Designing a nanobody against the regulatory protein ArsR

A cysteine, the only one in the target sequence, sits on a helix within this binding site on ArsR, a regulatory protein from the Bacillus cereus group. The surface around it mixes hydrophobic side chains with acidic loops.

Target: MKNLEKYRGFADKLEDFADKLKIMAHPDRLRILNLLMEGDSKNGKQIYKELNMAQSTLSQHLTKLRMHQLIYGRRKGVEIYYDINDSLVCKVIGILSEDSSKKKAV

Starting nanobody (VHH): EVQLLESGGGEVQPGGSLRLSCAASGFTVSSSILHWYRQAPGKQREWVSTIFRNGRTAYAESVKGRFTISRDNAKNTLYLQMSSLRAEDTAVYYCARYLASRGARFVWGQGTLVTVKP

A model of the two together, with the target as the first chain:
Amino acid sequence: MKNLEKYRGFADKLEDFADKLKIMAHPDRLRILNLLMEGDSKNGKQIYKELNMAQSTLSQHLTKLRMHQLIYGRRKGVEIYYDINDSLVCKVIGILSEDSSKKKAV
Amino acid sequence: EVQLLESGGGEVQPGGSLRLSCAASGFTVSSSILHWYRQAPGKQREWVSTIFRNGRTAYAESVKGRFTISRDNAKNTLYLQMSSLRAEDTAVYYCARYLASRGARFVWGQGTLVTVKP
């Protein structure tokens, strides 16, 4: 029986989840992700202005989020627009916001 | 105002197929991240599928390969094509959109009941 192979495949998936959760565990990165959950994709200027975040700080956070594939960037003209790339983000943000939505989940 | 209206639920035999629809108003489907969730009797609501703005899709392991999320931007409508249905797929299905700026909450439709007879 090859139960060890099945267990190892599951363990690799848990390591990936843990890495992504570590990246999301930062208030600025959660703010960025929450902003991208609603509306259209946004370029860096839109994000740092909306969040009142220093441009260099935002750049570092966007790099981490992209490296772990939580967001992706797409070029539109001379700008890069960012958007959510992983359903784990949606699930986590949804859980964290549950208190304010407990009114019958409306 | 943002509104979501599900339809297409019903009774079906195991192995059967159904197509659920979610008519959206107050926002543009093509510019939104949209989700399907379901809630079986006595259980908590669970995530089923997501469609991202670029059209990429994601599915819960329990439905992968059997369900397909899609959208029709001209009709401003989200779909869930369900096939190879099983008894455990019996649930009220909801489409959902997240609102970050209005108290950081999901907006849900009224739900549509899918019953897979044993």

Every effect on binding here is computed from a model's assessment of a predicted structure, with nothing measured. Numbering is sequential along each chain and follows no antibody scheme. Each variant is built on and compared with the current lead, meaning the best design so far.

1. p.Ser101Arg changes a CDR3 serine whose backbone hydrogen bonds to target Glu38. Predicted binding is essentially unchanged, so the serine stays. Arginine makes the same bond, probably because a main-chain contact depends little on the side chain.

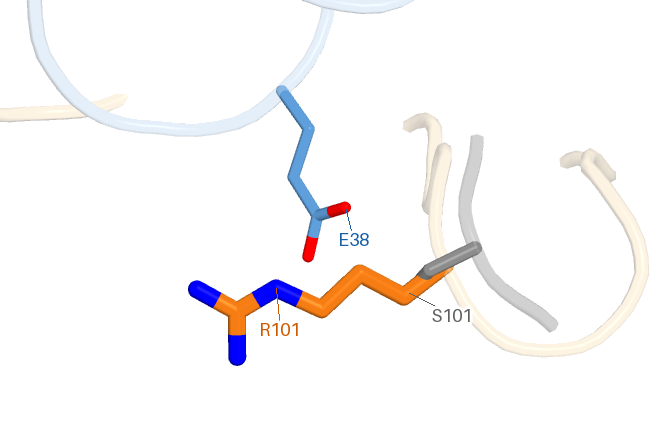
The p.Ser101Arg site, with the old side chain in gray, the new one in orange and target Glu38 in blue. Each close-up shows one of several predicted models, with close polar atoms joined by dashes; the text goes by what most predictions agree on, which may be fewer bonds.

2. p.Arg105Leu replaces a CDR3 arginine that rests against the target's Ser101. It is predicted to weaken binding and is dropped. Leucine keeps that contact and also reaches target Lys103, so the contacts alone don't explain the loss.

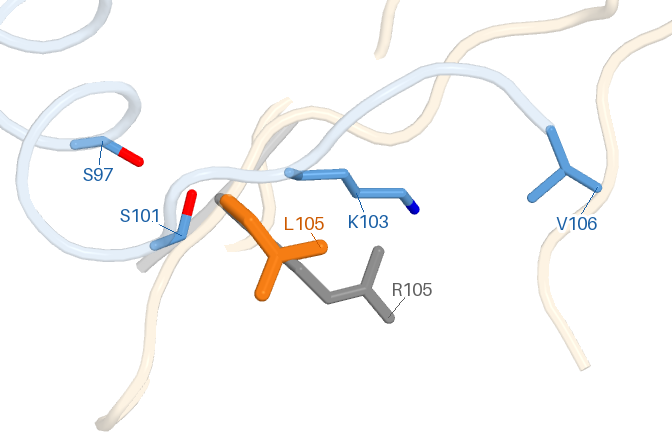
Binder p.Arg105Leu with target Ser97, Ser101, Lys103 and Val106.

3. p.Ile33Trp enlarges a CDR1 residue that lies against target Ile84. The result is a large predicted loss, and isoleucine stays. The nanobody can no longer be placed reliably on the target, which suggests that there is too little room for an indole ring.

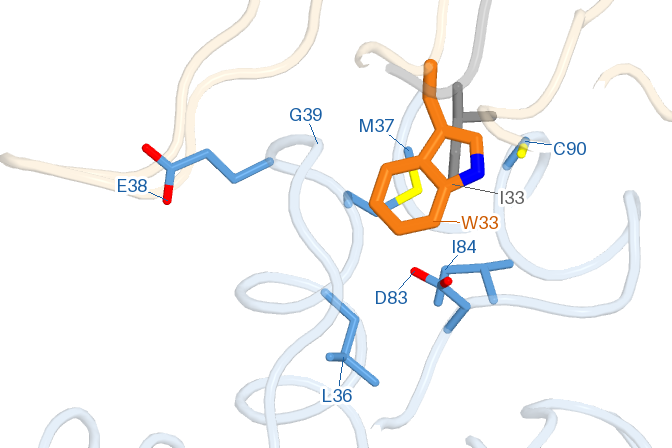
Binder p.Ile33Trp among target residues including Met37, Glu38, Ile84 and Cys90.

4. p.Ser31Gly removes a CDR1 side chain at a position that only grazes target Gly39 and Asp40. The prediction hardly moves, and the mutation is not kept. Glycine brushes the same residues, so the serine side chain seems to contribute little in this design.

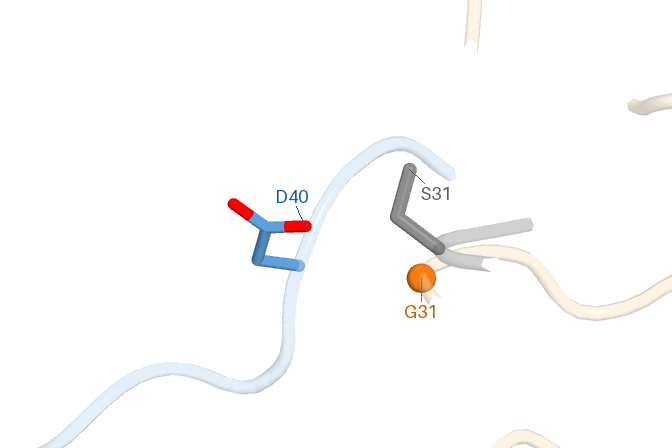
Binder p.Ser31Gly beside target Asp40.

5. p.Phe52Tyr adds a hydroxyl to a CDR2 ring lying across target Ile84, Asn85, Asp86 and Ser87. This variant is predicted to bind far worse and is discarded. No dependable model of the complex emerges. The ring may already fit tightly, leaving the hydroxyl neither space nor a hydrogen-bond partner.

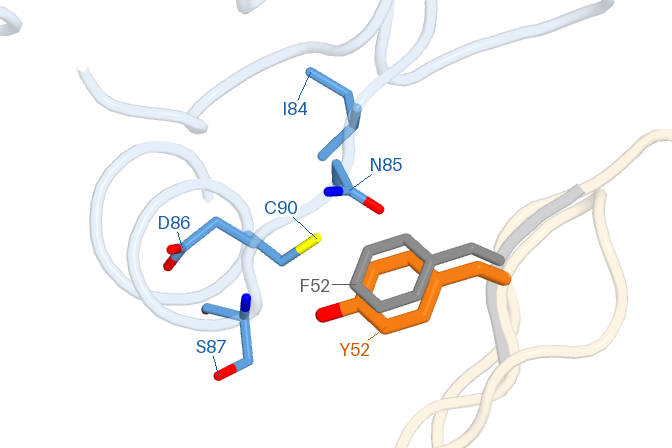
Binder p.Phe52Tyr with target Ile84 through Ser87 and Cys90.

6. p.Tyr98Gln replaces a CDR3 tyrosine that hydrogen bonds to target Asn34 and nestles against Asn34, Met37, Ile93 and Ser97. Predicted binding falls sharply, so tyrosine is retained. The binding orientation becomes uncertain. Glutamine can form hydrogen bonds, but it presumably cannot cover this partly hydrophobic patch as a ring does.

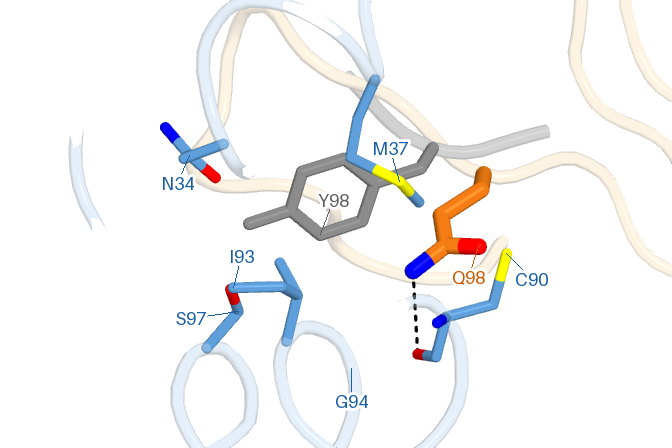
Binder p.Tyr98Gln amid target residues including Asn34, Met37, Ile93 and Ser97.

7. p.Ala100Ser alters a CDR3 alanine that touches target Asn34 and Glu38 and hydrogen bonds to the latter through its backbone. The predicted effect is neutral, and alanine stays. Serine adds hydrogen bonds to target Glu38 and the Asn34 backbone, while binder Asn54 loses its bond to target Tyr72. The new bonds may merely offset that loss and the cost of stripping water from a hydroxyl.

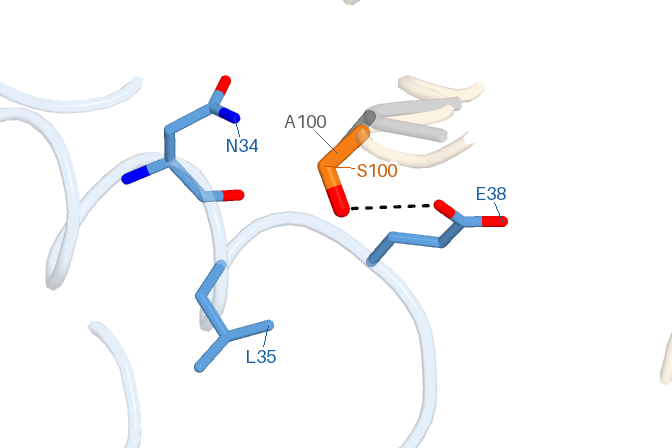
Binder p.Ala100Ser near target Asn34, Leu35 and Glu38.

8. p.Phe52Leu puts a smaller, aliphatic side chain in place of the CDR2 ring covering target Ile84 through Ser87. It brings a predicted gain and becomes the current lead. Leucine contacts target Asn85 and Asp86, while binder Ile33 now meets target Cys90 and binder Thr50 meets target Ser87. Some contacts disappear, including binder Trp47 with target Ser87 and the hydrogen bond from binder Asn54 to target Tyr72. Less bulk may let the surfaces settle together, which would also fit the tyrosine result.

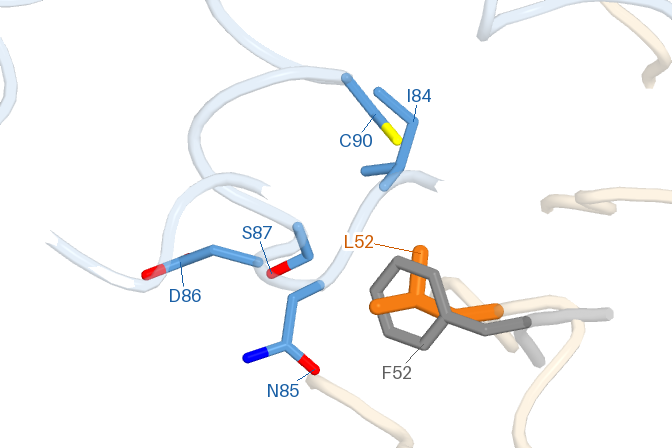
Binder p.Phe52Leu alongside target Ile84 through Ser87 and Cys90.

9. p.Ala104Gly trims a CDR3 alanine in marginal contact with target Asn34 and Ser97. Binding is predicted to stay about level, so the current lead stands. Glycine still skims target Ser97, though binder Tyr98 loses its packing there. The methyl group appears dispensable.

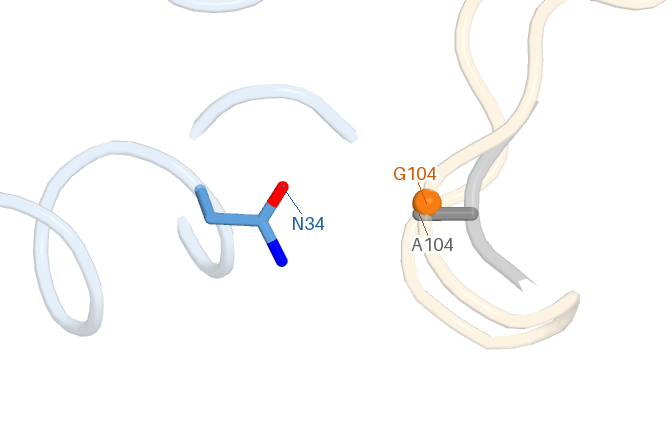
Binder p.Ala104Gly next to target Asn34.

10. p.Asn54His swaps a CDR2 asparagine that, in the current lead, leans on target Tyr72 and hydrogen bonds to Asn85. No real change is predicted, and asparagine remains. Histidine instead contacts and hydrogen bonds to target Arg74 and Asp83, apparently an even trade of polar partners.

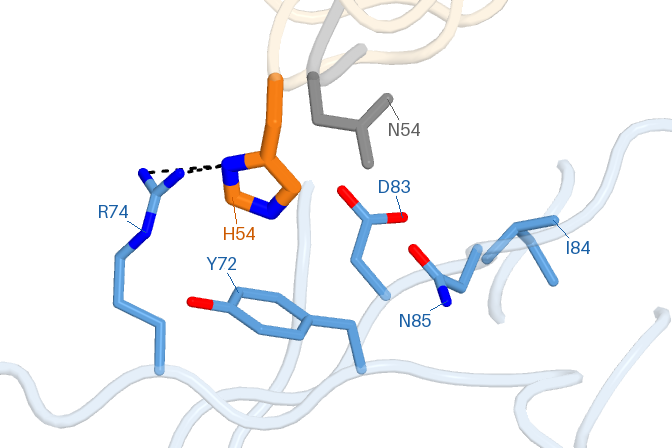
Binder p.Asn54His with target Tyr72, Arg74 and Asp83 through Asn85.

11. p.Arg53Lys changes a well-connected CDR2 arginine. On the target, it hydrogen bonds to the backbone of Leu36, Met37 and Gly39, lies against Asp40 and Asp83, and forms a salt bridge with Asp83. The variant is predicted to bind about as well and is not adopted. Lysine keeps the salt bridge and the Gly39 bond and adds a bond to target Ser41, but it sits near the positive charge of target Arg74. New contacts from binder Ile33 and Arg97 to target Met37 through Gly39 may compensate for what is lost.

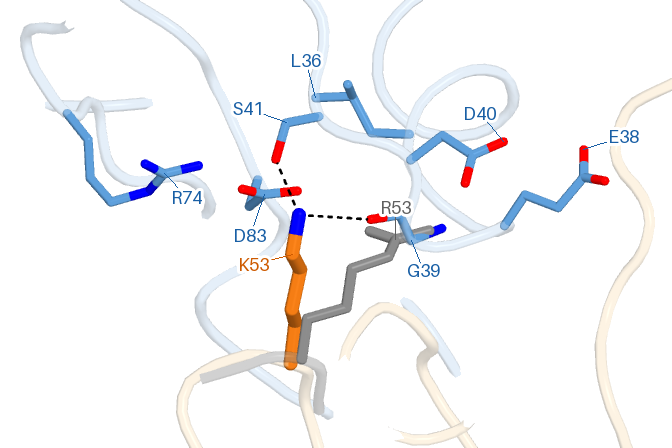
Binder p.Arg53Lys among target residues including Gly39, Ser41, Arg74 and Asp83.

12. p.Phe106Arg puts a charge where a CDR3 ring sits on target Gly94. It is predicted to weaken binding greatly and is rejected. Arginine still touches Gly94 and forms a salt bridge with target Glu98, while binder Tyr98 loses contact with target Ser97. Glycine leaves a flat spot on a helix, and a ring covering it is probably worth more than the added charge pair.

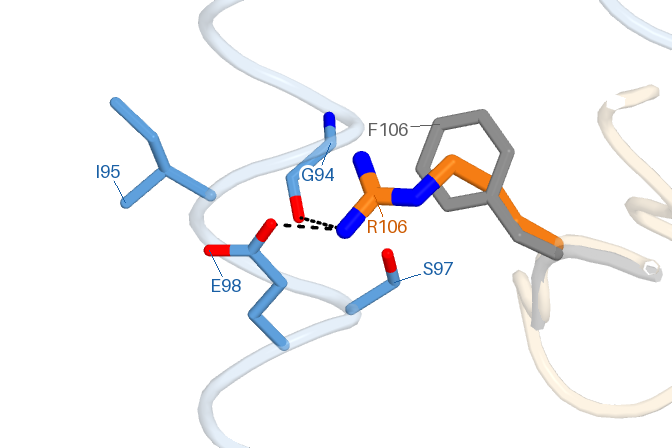
Binder p.Phe106Arg with target Gly94, Ile95, Ser97 and Glu98.

13. p.Tyr98Phe removes the hydroxyl from the CDR3 tyrosine that hydrogen bonds to target Asn34 and rests on Met37, Ile93 and Ser97. A predicted loss follows, so tyrosine stays. Phenylalanine preserves the packing but lacks the bond. The loss is milder than with glutamine, suggesting that ring and hydroxyl both contribute.

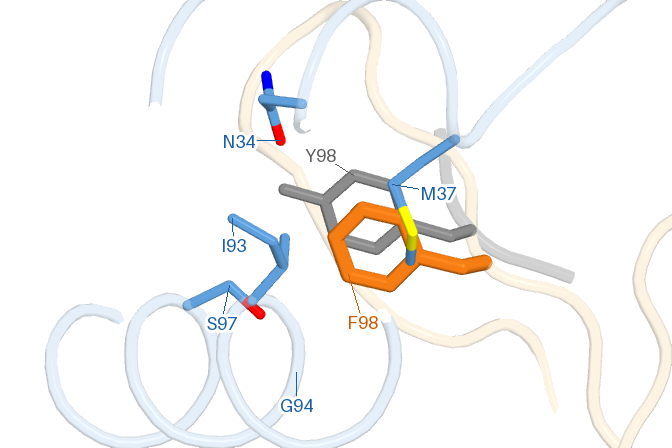
Binder p.Tyr98Phe near target Asn34, Met37, Ile93, Gly94 and Ser97.

14. p.Tyr98Arg places a long, charged side chain at that same position between target Asn34, Met37, Ile93 and Ser97. The variant is predicted to bind much worse and is set aside. Its placement is too uncertain to read contacts from. Arginine likely combines the loss of the ring with the cost of burying a charge beside hydrophobic groups.

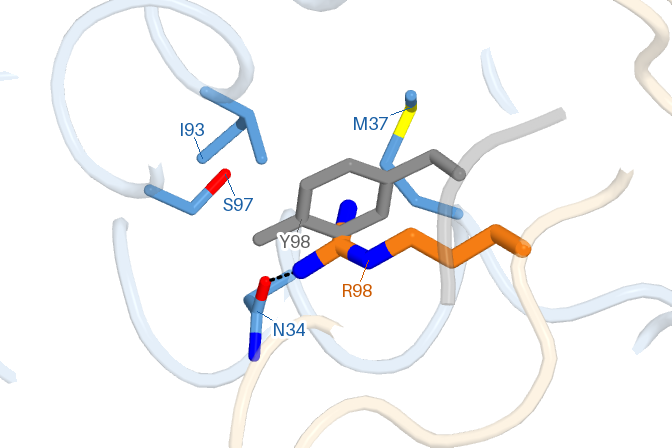
Binder p.Tyr98Arg with target Asn34, Met37, Ile93 and Ser97.

15. p.Arg53Thr shortens the CDR2 residue that pairs with target Asp83, touches Asp40 and bonds to the backbone of Leu36, Met37 and Gly39. It is predicted to strengthen binding and is carried forward with Leu52. Threonine simply rests on target Gly39. Binder Ile33 leaves target Cys90, packs against Met37 and Gly39, and forms a backbone-to-backbone hydrogen bond with Glu38, while binder Leu99 and Ser101 lose contacts with that glutamate. A short side chain plausibly lets CDR1 close in on the target loop, outweighing the lost salt bridge.

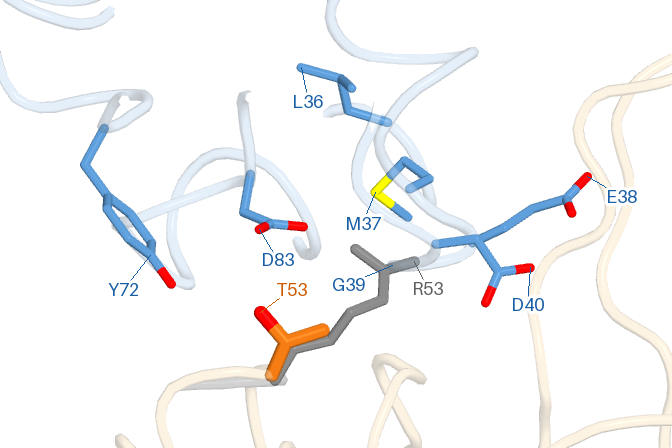
Binder p.Arg53Thr with target Leu36 through Asp40, Tyr72 and Asp83.

16. p.Ser32Ala takes the hydroxyl off a CDR1 serine at the fringe of target Glu38 and Gly39. Predicted binding holds steady, and serine is kept. Alanine makes the same faint contacts, so the hydroxyl seems unimportant.

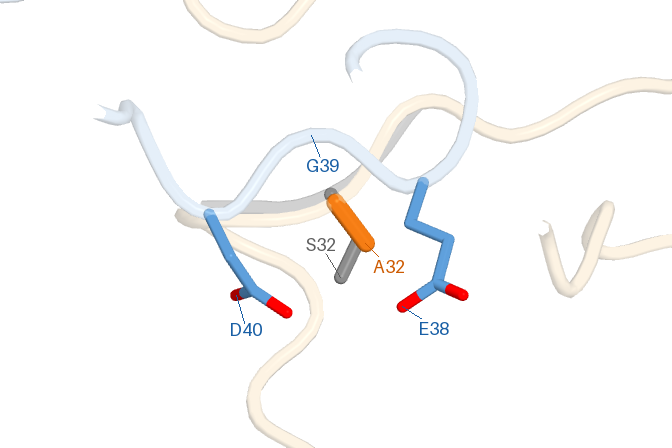
Binder p.Ser32Ala beside target Glu38, Gly39 and Asp40.

17. p.Thr53Val exchanges a hydroxyl for a methyl on the CDR2 threonine touching target Gly39. This is a predicted gain, and the variant becomes the current lead. Valine packs against target Asp83, and binder Ile33 gains packing with target Glu38. Since threonine and valine are similar in shape, the position seems to prefer a short side chain that is also nonpolar.

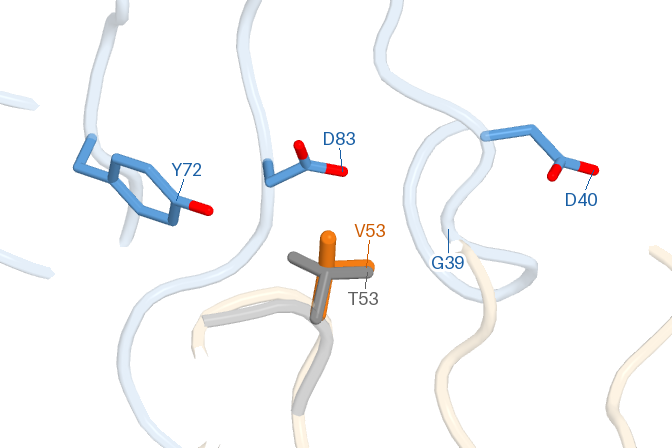
Binder p.Thr53Val among target Gly39, Asp40, Tyr72 and Asp83.

18. p.Ser32Ala recurs alongside Val53, where the serine lightly brushes target Glu38, Gly39 and Asp40. The prediction is again about the same, and serine stays. Alanine no longer reaches Asp40, and binder Ile33 loses its packing with target Glu38, apparently at little cost.

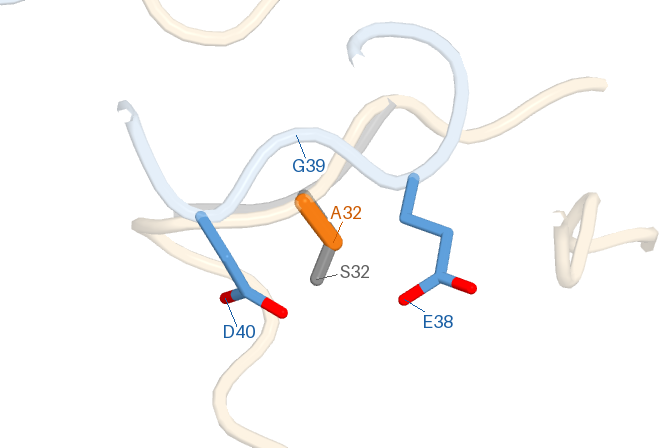
Binder p.Ser32Ala with target Glu38 through Asp40.

The best design carries p.Phe52Leu and p.Arg53Val and is predicted to bind far better than the starting nanobody, with a confidently modelled interface.

Final nanobody: EVQLLESGGGEVQPGGSLRLSCAASGFTVSSSILHWYRQAPGKQREWVSTILVNGRTAYAESVKGRFTISRDNAKNTLYLQMSSLRAEDTAVYYCARYLASRGARFVWGQGTLVTVKP

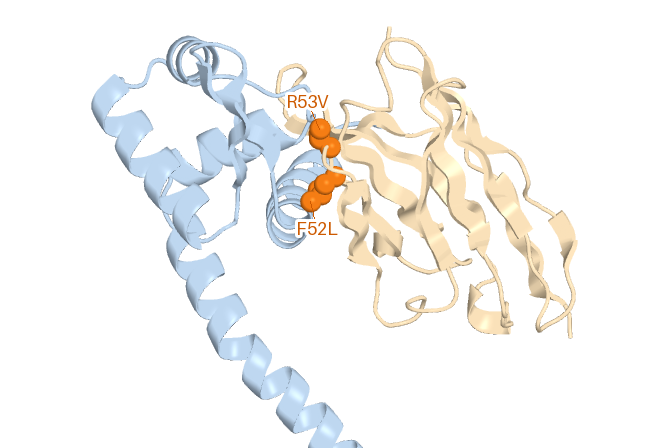
The whole final complex, with the target in pale blue, the binder in pale orange and the side chains from p.Phe52Leu and p.Arg53Val as orange spheres.

For this target, the predictions favor aromatic CDR3 residues against the helices. Binder Tyr98 covers target Met37 and Ile93 while hydrogen bonding to Asn34, and binder Phe106 lies over target Gly94. In CDR1 and CDR2 they favor compact aliphatic side chains: Ile33 against target Met37 through Gly39 and Ile84, Leu52 along target Ile84 through Asp86, and Val53 on target Asp83. Around these, the final model has binder His35 on target Cys90, binder Arg56 bonded to target Asn85, and binder Arg97 paired with target Asp40, though those positions are untested.

The predictions tolerate the substitutions tried at binder positions 31, 32, 54, 100, 101 and 104. They argue against extra bulk at 33 or 52, losing the ring or hydroxyl at 98, leucine at 105, and arginine in place of either CDR3 aromatic. Despite the site's acidic residues, they favor close, largely nonpolar packing over salt bridges at binder positions 53 and 106.